# Editing a minibinder against a GNAT-family acetyltransferase

The target is a GNAT-family acetyltransferase from Erysipelothrix, possibly a single domain of the protein.

Target sequence: MITIQTTTIEQVLPIRHKAMYPDGPITLAQTEDDLHATHYGLFIDQQCLSVITAVDHDDTIQLRKFATLPSLQNQGYGSMLLSHVLSLYNGRIILNARTSKISYYKRFGFRQTNQTFTRNDIDYCIMEVLR

Starting binder sequence: NRKDEALRLLRILRERIQRSPRATEEDKEAAERLLAKVAEAADGMTPRKLEALREALRRFPGDPLEAHKYIVRKMYGDDDDDSRQ

Folding the sequences together gives this model.
């Protein structure tokens, strides 16, 4: 049974760690926003597979740390989670996308902004959608 | 070459993590994975990444977990907000 629901940082961190930071300590997966952010997870039965975090900046929702367990990627779980979470918010939603992921996010209605930056040799674009 | 030097520095980091009383088994496994990843990488070691390794060990000589975190941030970024579909 697939369910999508809010969840805890304790469920989110292992998924972020394995998918995004497997070569570092688990504390690397934490953010300063985690205490006050809303965390979402996609579950099969009771096992969390895909996570995303929504940070409320008053007039804008920032989506962060979108991660799916590596062994379960490319099966639509991340896309299912993202679509569901986008349906929960109205107004401006943003995220920081690697340039290689711009086409992926465009499929969900995101558009590139003029705001770009490079950090640690990786190029990013801020993408937005207005709901 | 830069890859050989990076591996030498990562082996030092691994030893320090293995001896750290604060390191969990997961921390030790992550250090092993980082070393293996660099050893197996076909794309080599940039000067910037090598300098990050040197700086991490210099800045955090008594705190190998902080050094580890610094290195991974510099090599893979700390604003990576997605993994996969």
């Amino acid at each position: 049974m697939i369910t999508i629901q809010t969840t805890t940082i304790e469920q989110v961190l292992p998924i972020r760690h394995k998918a995004m930071y497997p070569d570092g300590p688990i504390t690397l997966a934490q953010t300063e926003d985690d205490l006050h952010a809303t965390h979402y997870g996609l579950f099969i039965d009771q096992q969390c597979l895909s996570v995303i975090t929504a940070v409320d900046h008053d007039d804008t929702i920032q989506l962060r740390k979108f991660a799916t367990l590596p062994s379960l990627q490319n099966q639509g779980y991340g896309s299912m989670l993202l679509s569901h979470v986008l349906s929960l918010y109205n107004g401006r939603i943003i995220l920081n996308a690697r340039t290689s992921k711009i086409s992926y996010y465009k499929r969900f209605g995101f558009r590139q902004t003029n705001q770009t930056f490079t950090r640690n040799d990786i190029d990013y674009c801020i993408m937005e959608v207005l709901r | 070459n830069r890859k050989d030097e990076a591996l030498r520095l990562l082996r030092i980091l691994r030893e320090r993590i293995q001896r750290s009383p604060r390191a969990t088994e997961e921390d030790k496994e992550a250090a092993e994975r980082l070393l293996a990843k660099v050893a197996e990488a076909a794309d080599g070691m940039t000067p910037r990444k090598l300098e990050a390794l040197r700086e991490a060990l210099r800045r955090f000589p008594g705190d190998p977990l902080e050094a580890h975190k610094y290195i991974v941030r510099k090599m893979y970024g700390d604003d990576d907000d997605d993994s996969r579909q």

All structures and outcomes here come from computational prediction, and none has been tested experimentally.

## Design 1: K69P

K69P, in the binder's fourth helix, has a negative predicted effect. The lysine lies against target P25 and L28, whereas the proline variant cannot be placed reliably on the target. Proline lacks both the long aliphatic stem and the backbone NH of lysine, so it may weaken the contact and the helix together. The starting binder remains the current lead.

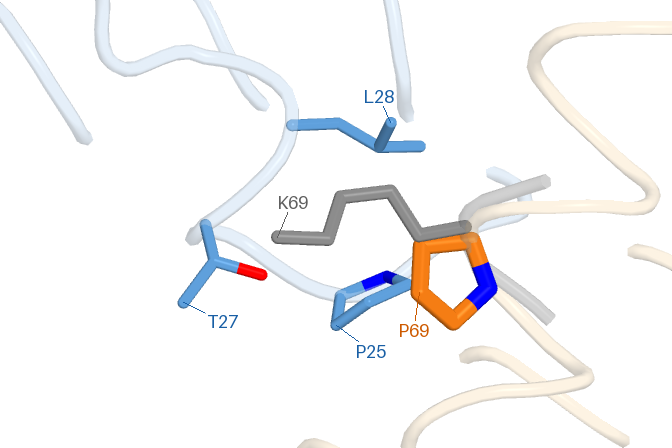
K69P beside target P25, T27 and L28, with the old side chain in gray, the new one in orange and target residues in blue. The close-ups each come from a single predicted structure, whose polar contacts are dashed; only those that persist from model to model count as bonds in the text.

## Design 2: Y76R

The predicted effect of Y76R, also in helix 4, is neutral. The tyrosine only brushes target R98 and I122, while arginine forms a salt bridge with target D23. Meanwhile, the backbone of binder D78 loses its hydrogen bond to target K65. The gain and loss may cancel, and the edit is not kept.

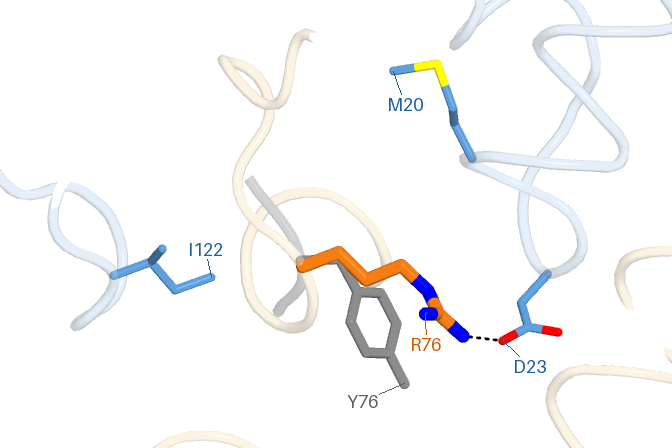
Y76R with target M20, D23 and I122.

## Design 3: D78E

In the binder's C-terminal tail, D78E makes no appreciable difference to the prediction. The backbone hydrogen bond from this position to target K65 disappears, leaving glutamate only grazing target K65, R119 and N120. Binder D80 gains a backbone hydrogen bond to target Y21, which may compensate. The current lead is unchanged.

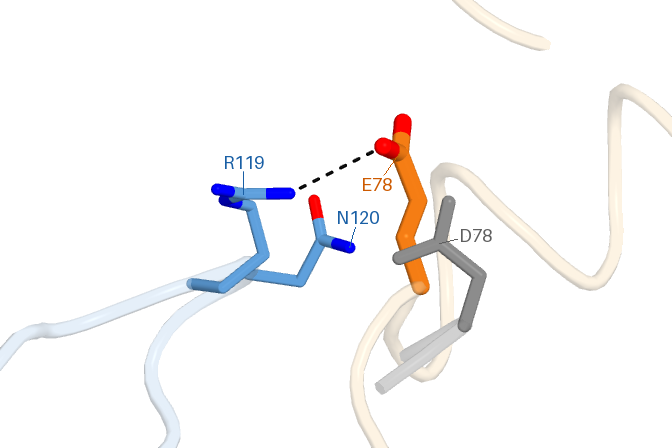
D78E near target R119 and N120.

## Design 4: K69Y

K69Y, in helix 4, has a strongly negative predicted effect and is dropped. No dependable binding arrangement emerges to replace the one with lysine against target P25 and L28. Tyrosine suits a helix better than proline does, yet fares worse here, so helix disruption cannot be the whole story. The site may favor a slender, flexible side chain.

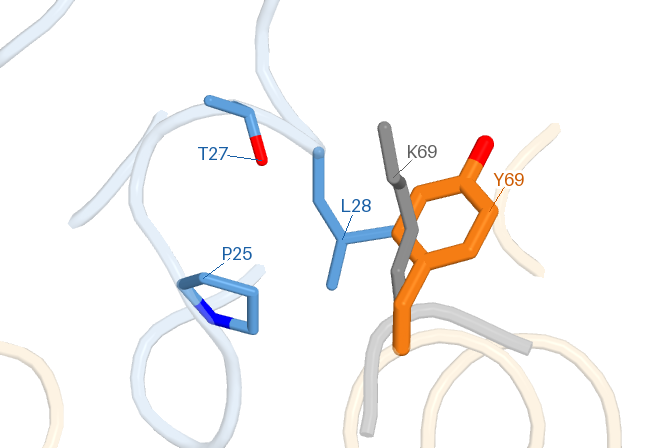
K69Y alongside target P25, T27 and L28.

## Design 5: K37W

For K37W, in the binder's second helix, the predicted effect is strongly negative. Lysine forms a salt bridge with target D23, and with tryptophan the binder's placement becomes uncertain. A large neutral ring cannot pair with the carboxylate, though its bulk could matter as much as the missing charge. K37 stays.

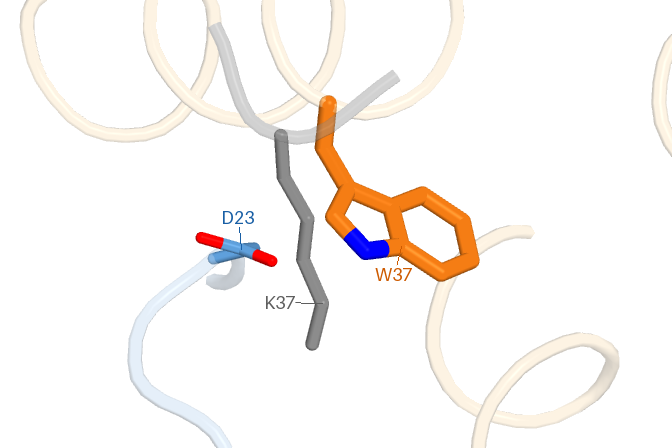
K37W and target D23.

## Design 6: A30L

A30L, further back along helix 2, also has a large negative predicted effect. Alanine sits directly against target D23 and G24, and the leucine variant yields no trustworthy complex. The helix probably passes too close to this target loop to accommodate a branched side chain. The edit is discarded.

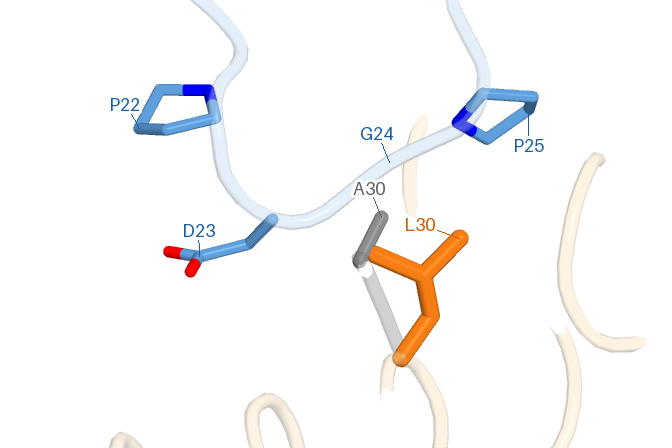
A30L next to target P22, D23, G24 and P25.

## Design 7: D79N

The tail edit D79N is predicted to be roughly neutral. Aspartate touches target R119 and Y124 and forms a salt bridge with R119, while asparagine retains only the contact with R119. Elsewhere, binder D81 gains a hydrogen bond to target Q62, and binder S83 gains one to the backbone of target F66. The salt bridge seems dispensable, at least with these adjustments, but the current lead stands.

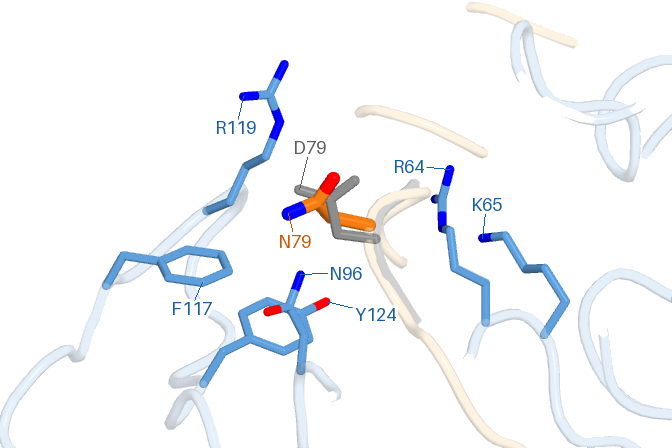
D79N among target R64, K65, N96, F117, R119 and Y124.

## Design 8: H68E

With H68E, in helix 4, the predicted effect is sharply negative. Histidine donates a hydrogen bond to the backbone of target D23 and rests against target G24 and P25. The glutamate variant has no well-defined position on the target. A carboxylate cannot donate that bond and would bring negative charge close to D23, either of which could contribute. H68 is retained.

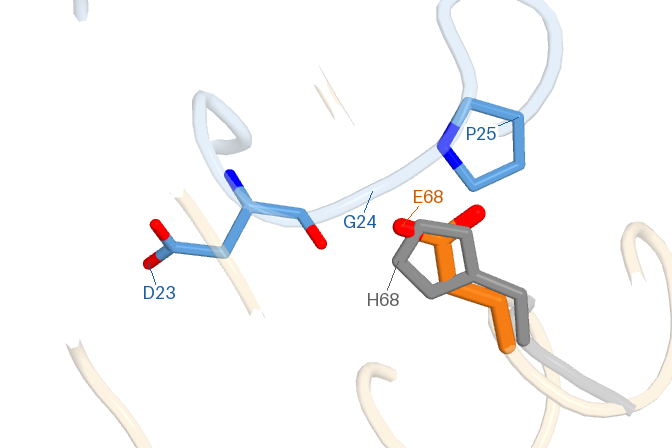
H68E, with the variant overlaid on the earlier design's pose, beside target D23, G24 and P25.

## Design 9: D81E

D81E, in the tail, has a positive predicted effect. Glutamate preserves aspartate's close contact and salt bridge with target R64, along with the backbone-to-backbone hydrogen bonds to target K65 and F66. Its side chain also forms a hydrogen bond to the K65 backbone, plausibly because of its extra methylene.

Nearby, binder D78 settles against target L28 and the backbone of binder D80 bonds to target Y21, while binder R73 loses its backbone hydrogen bond to target N120. This design becomes the current lead.

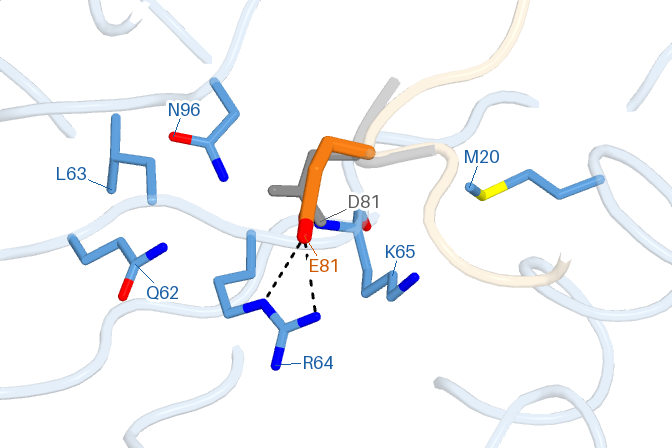
D81E with target M20, Q62, L63, R64, K65 and N96.

## Design 10: H68Y

The predicted effect of H68Y, in helix 4, is strongly negative, and the edit is set aside. Histidine's fit against target D23, G24 and P25 gives way to an uncertain placement of the binder. Tyrosine is aromatic and can donate a hydrogen bond, but its donor lies farther out on a larger ring. The geometry of the side chain therefore seems to matter.

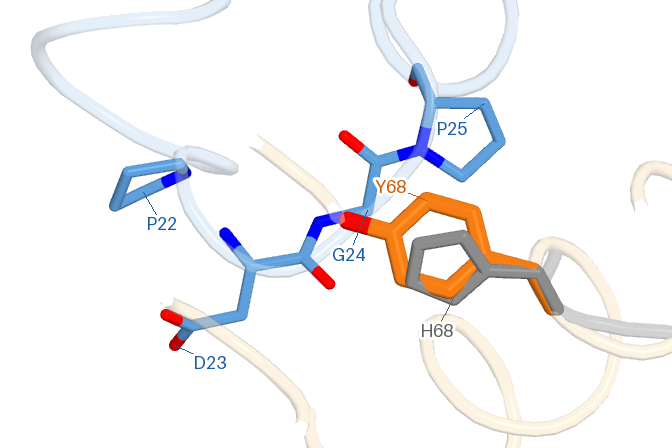
H68Y, with the variant superimposed on the earlier design's pose, near target P22, D23, G24 and P25.

## Design 11: G77R

G77R, where the tail leaves helix 4, has a large negative predicted effect. Glycine makes only glancing contact with target Y21 and N120, yet the arginine variant produces no reliable complex. Those contacts explain little. Glycine may permit a backbone turn that directs the tail onto the target, or there may be no room for a long, charged side chain. G77 stays.

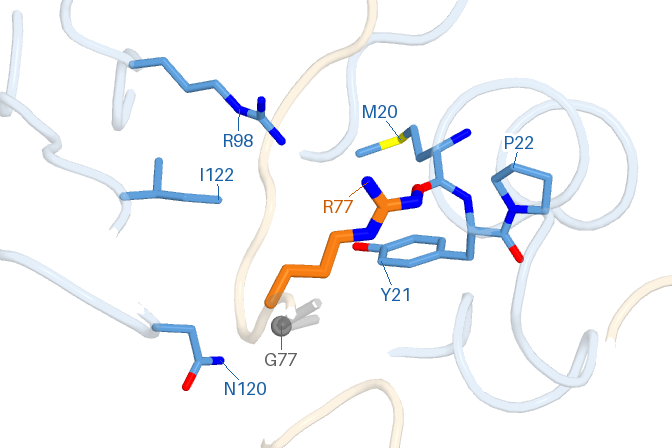
G77R amid target M20, Y21, P22, R98, N120 and I122.

## Design 12: D80S

For D80S, in the tail, the predicted effect is negative. Serine keeps the backbone hydrogen bonds to target Y21 and K65 but loses aspartate's side-chain bond to target Y124. Binder D78 also loses contact with target L28, and binder E81 no longer lies as closely against target R64. The carboxylate may help seat its neighbors, and the current lead keeps it.

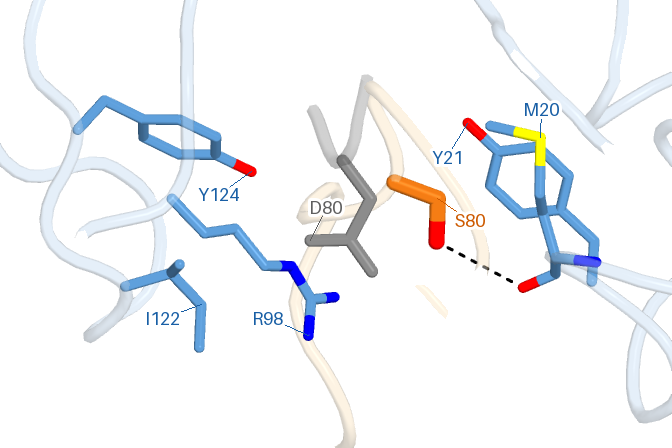
D80S with target M20, Y21, R98, I122 and Y124.

## Design 13: E81K

Reversing a tail charge with E81K has a strongly negative predicted effect. The salt bridge to target R64 and the hydrogen bonds to target K65 and F66 vanish. Lysine instead lies against target M20 and bonds to its backbone.

Binder D80 loses its backbone bonds to target Y21 and K65, and binder R84 comes close to the like-charged target K101. New hydrogen bonds from binder R73 and S83 do not make up for this. Repulsion from the basic patch probably displaces the tail, and E81 is retained.

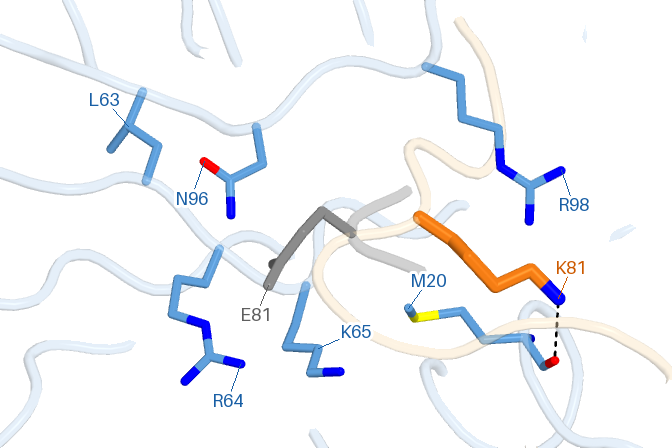
E81K among target M20, L63, R64, K65, N96 and R98.

## Design 14: R73N

R73N, in helix 4, is predicted to have a large negative effect and is not adopted. Arginine only skims target L28 and N120 in the current lead, but with asparagine the binder has no convincing placement. The contacts do not account for so large a change. Asparagine's lower preference for helices is one possible cause.

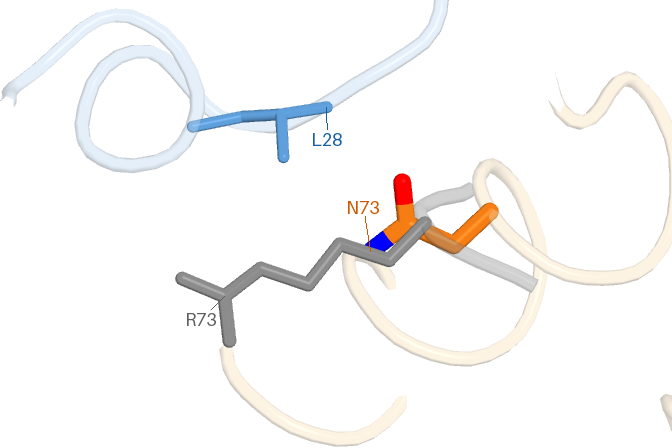
R73N beside target L28.

## Design 15: A30G

The predicted effect of A30G, in helix 2, is positive. Alanine presses against target D23 and G24, whereas glycine only lightly touches them and P22. Binder D27 now meets target P25 and forms a hydrogen bond to the backbone of target I26. Binder R33 trades its bond to the target P22 backbone for contact with D23.

Removing the methyl group appears to let neighboring residues settle onto the loop, consistent with the crowding inferred for leucine. A30G joins D81E in the current lead.

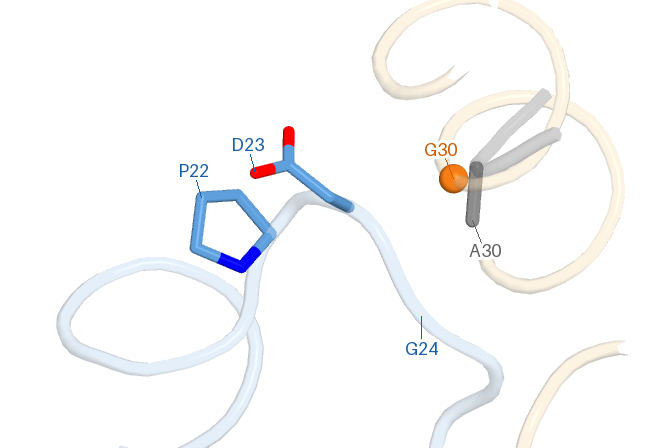
A30G next to target P22, D23 and G24.

## Design 16: G77K

At the start of the tail, G77K has a strongly negative predicted effect. Glycine scarcely contacts target N120, yet lysine, like arginine before it, leaves the complex poorly defined. Both replacements are long and positive, so charge, bulk and lost backbone freedom cannot be told apart. The current lead keeps its glycine.

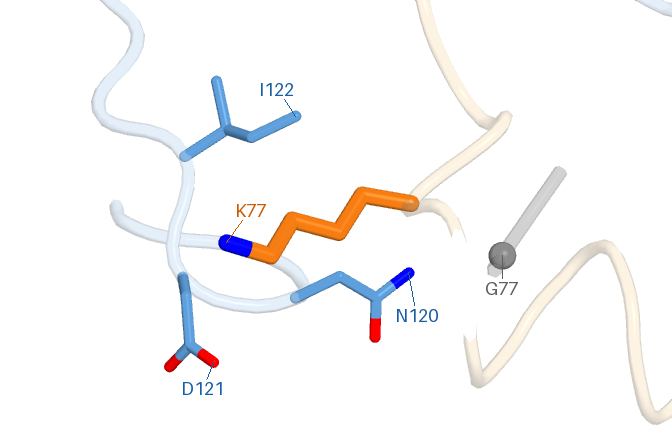
G77K near target N120, D121 and I122.

## Design 17: E26L

E26L, in helix 2, has a positive predicted effect. Glutamate only grazes target H17 and G24, while leucine nestles against target P14 and H17. Their rings offer a surface that plausibly suits a nonpolar side chain better than a carboxylate.

In the tail, binder E81 gains a salt bridge with target K65 but lies less closely against R64, and binder D78 loses a backbone hydrogen bond to target Y21. The edit is carried forward with A30G and D81E.

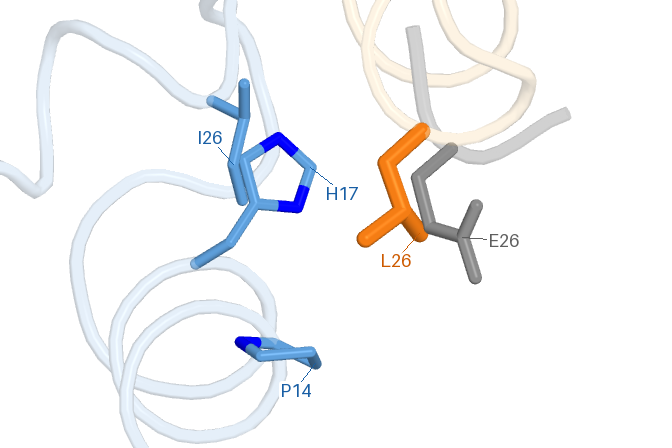
E26L with target P14, H17 and I26.

## Design 18: E81A

With E81A, in the tail, the predicted effect is negative. Glutamate's salt bridges to target R64 and K65 and its backbone pairing with K65 and F66 are lost, leaving alanine just brushing K65. Binder D79 switches its salt bridge from target R119 to R98, and binder D80 loses its backbone bond to target Y21.

New contacts from binder S83 and R84 do not compensate. Together with the lysine result, this suggests that an acid here holds the tail in register. E81 stays.

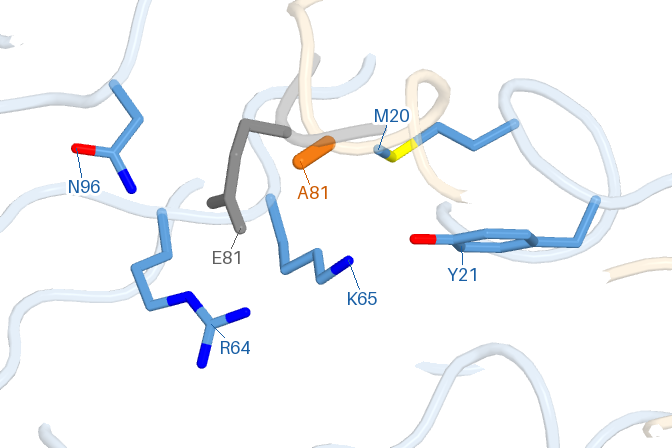
E81A among target M20, Y21, R64, K65 and N96.

## Design 19: H68N

H68N, in helix 4, gives a negative predicted effect. Asparagine preserves histidine's hydrogen bond to the target D23 backbone and its contacts with G24 and P25. Binder L34 and V72 even gain contact with target D23, and binder L65 with target P25, so the contacts do not explain the decline. A compact donor seems better tolerated than glutamate or tyrosine, though histidine may fit the loop or support the helix better. The current lead is unchanged.

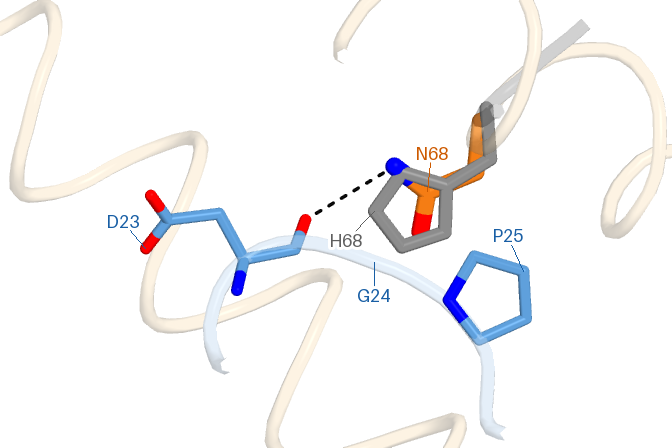
H68N beside target D23, G24 and P25.

## The final design

The best design overall is design 17, which carries E26L, A30G and D81E. It is predicted to be far better than the starting binder, and its interface is modelled with confidence.

Final binder sequence: NRKDEALRLLRILRERIQRSPRATELDKEGAERLLAKVAEAADGMTPRKLEALREALRRFPGDPLEAHKYIVRKMYGDDDEDSRQ

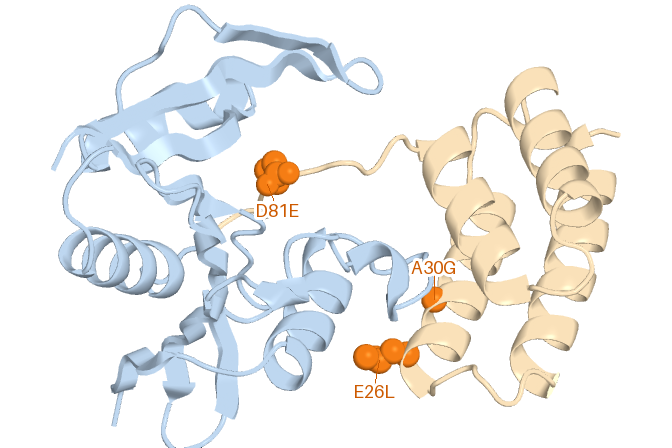
The whole final complex, with the target in pale blue, the binder in pale orange and the side chains that differ from the start as orange spheres.

## What this target wants from a binder

The predictions favor a close fit of binder helices 2 and 4 around target residues P22 to L28. On helix 2, they favor nonpolar L26 against target P14 and H17, minimal bulk at position 30, and positively charged K37 opposite target D23. On helix 4, histidine is the preferred residue tried at 68, where it bonds to the target D23 backbone. The long side chains of binder K69 and R73 lie against target L28 and are worth keeping, as is G77 at the exit from the helix.

Along the target's basic patch, the predictions favor an acidic tail. Binder E81 pairs with target R64 and K65 and makes backbone bonds to K65 and F66, and aspartate is preferred to serine at binder position 80. Binder D82 to Q85 extend the interface across target F66, K101, Y104 and Y105, although no edit tests them. Binder positions 76, 78 and 79 each tolerate the one substitution tried.

The predictions argue against bulk at binder position 30, tryptophan at 37, proline or tyrosine at 69, asparagine at 73, long basic residues at 77, and removing or reversing the charge at 81.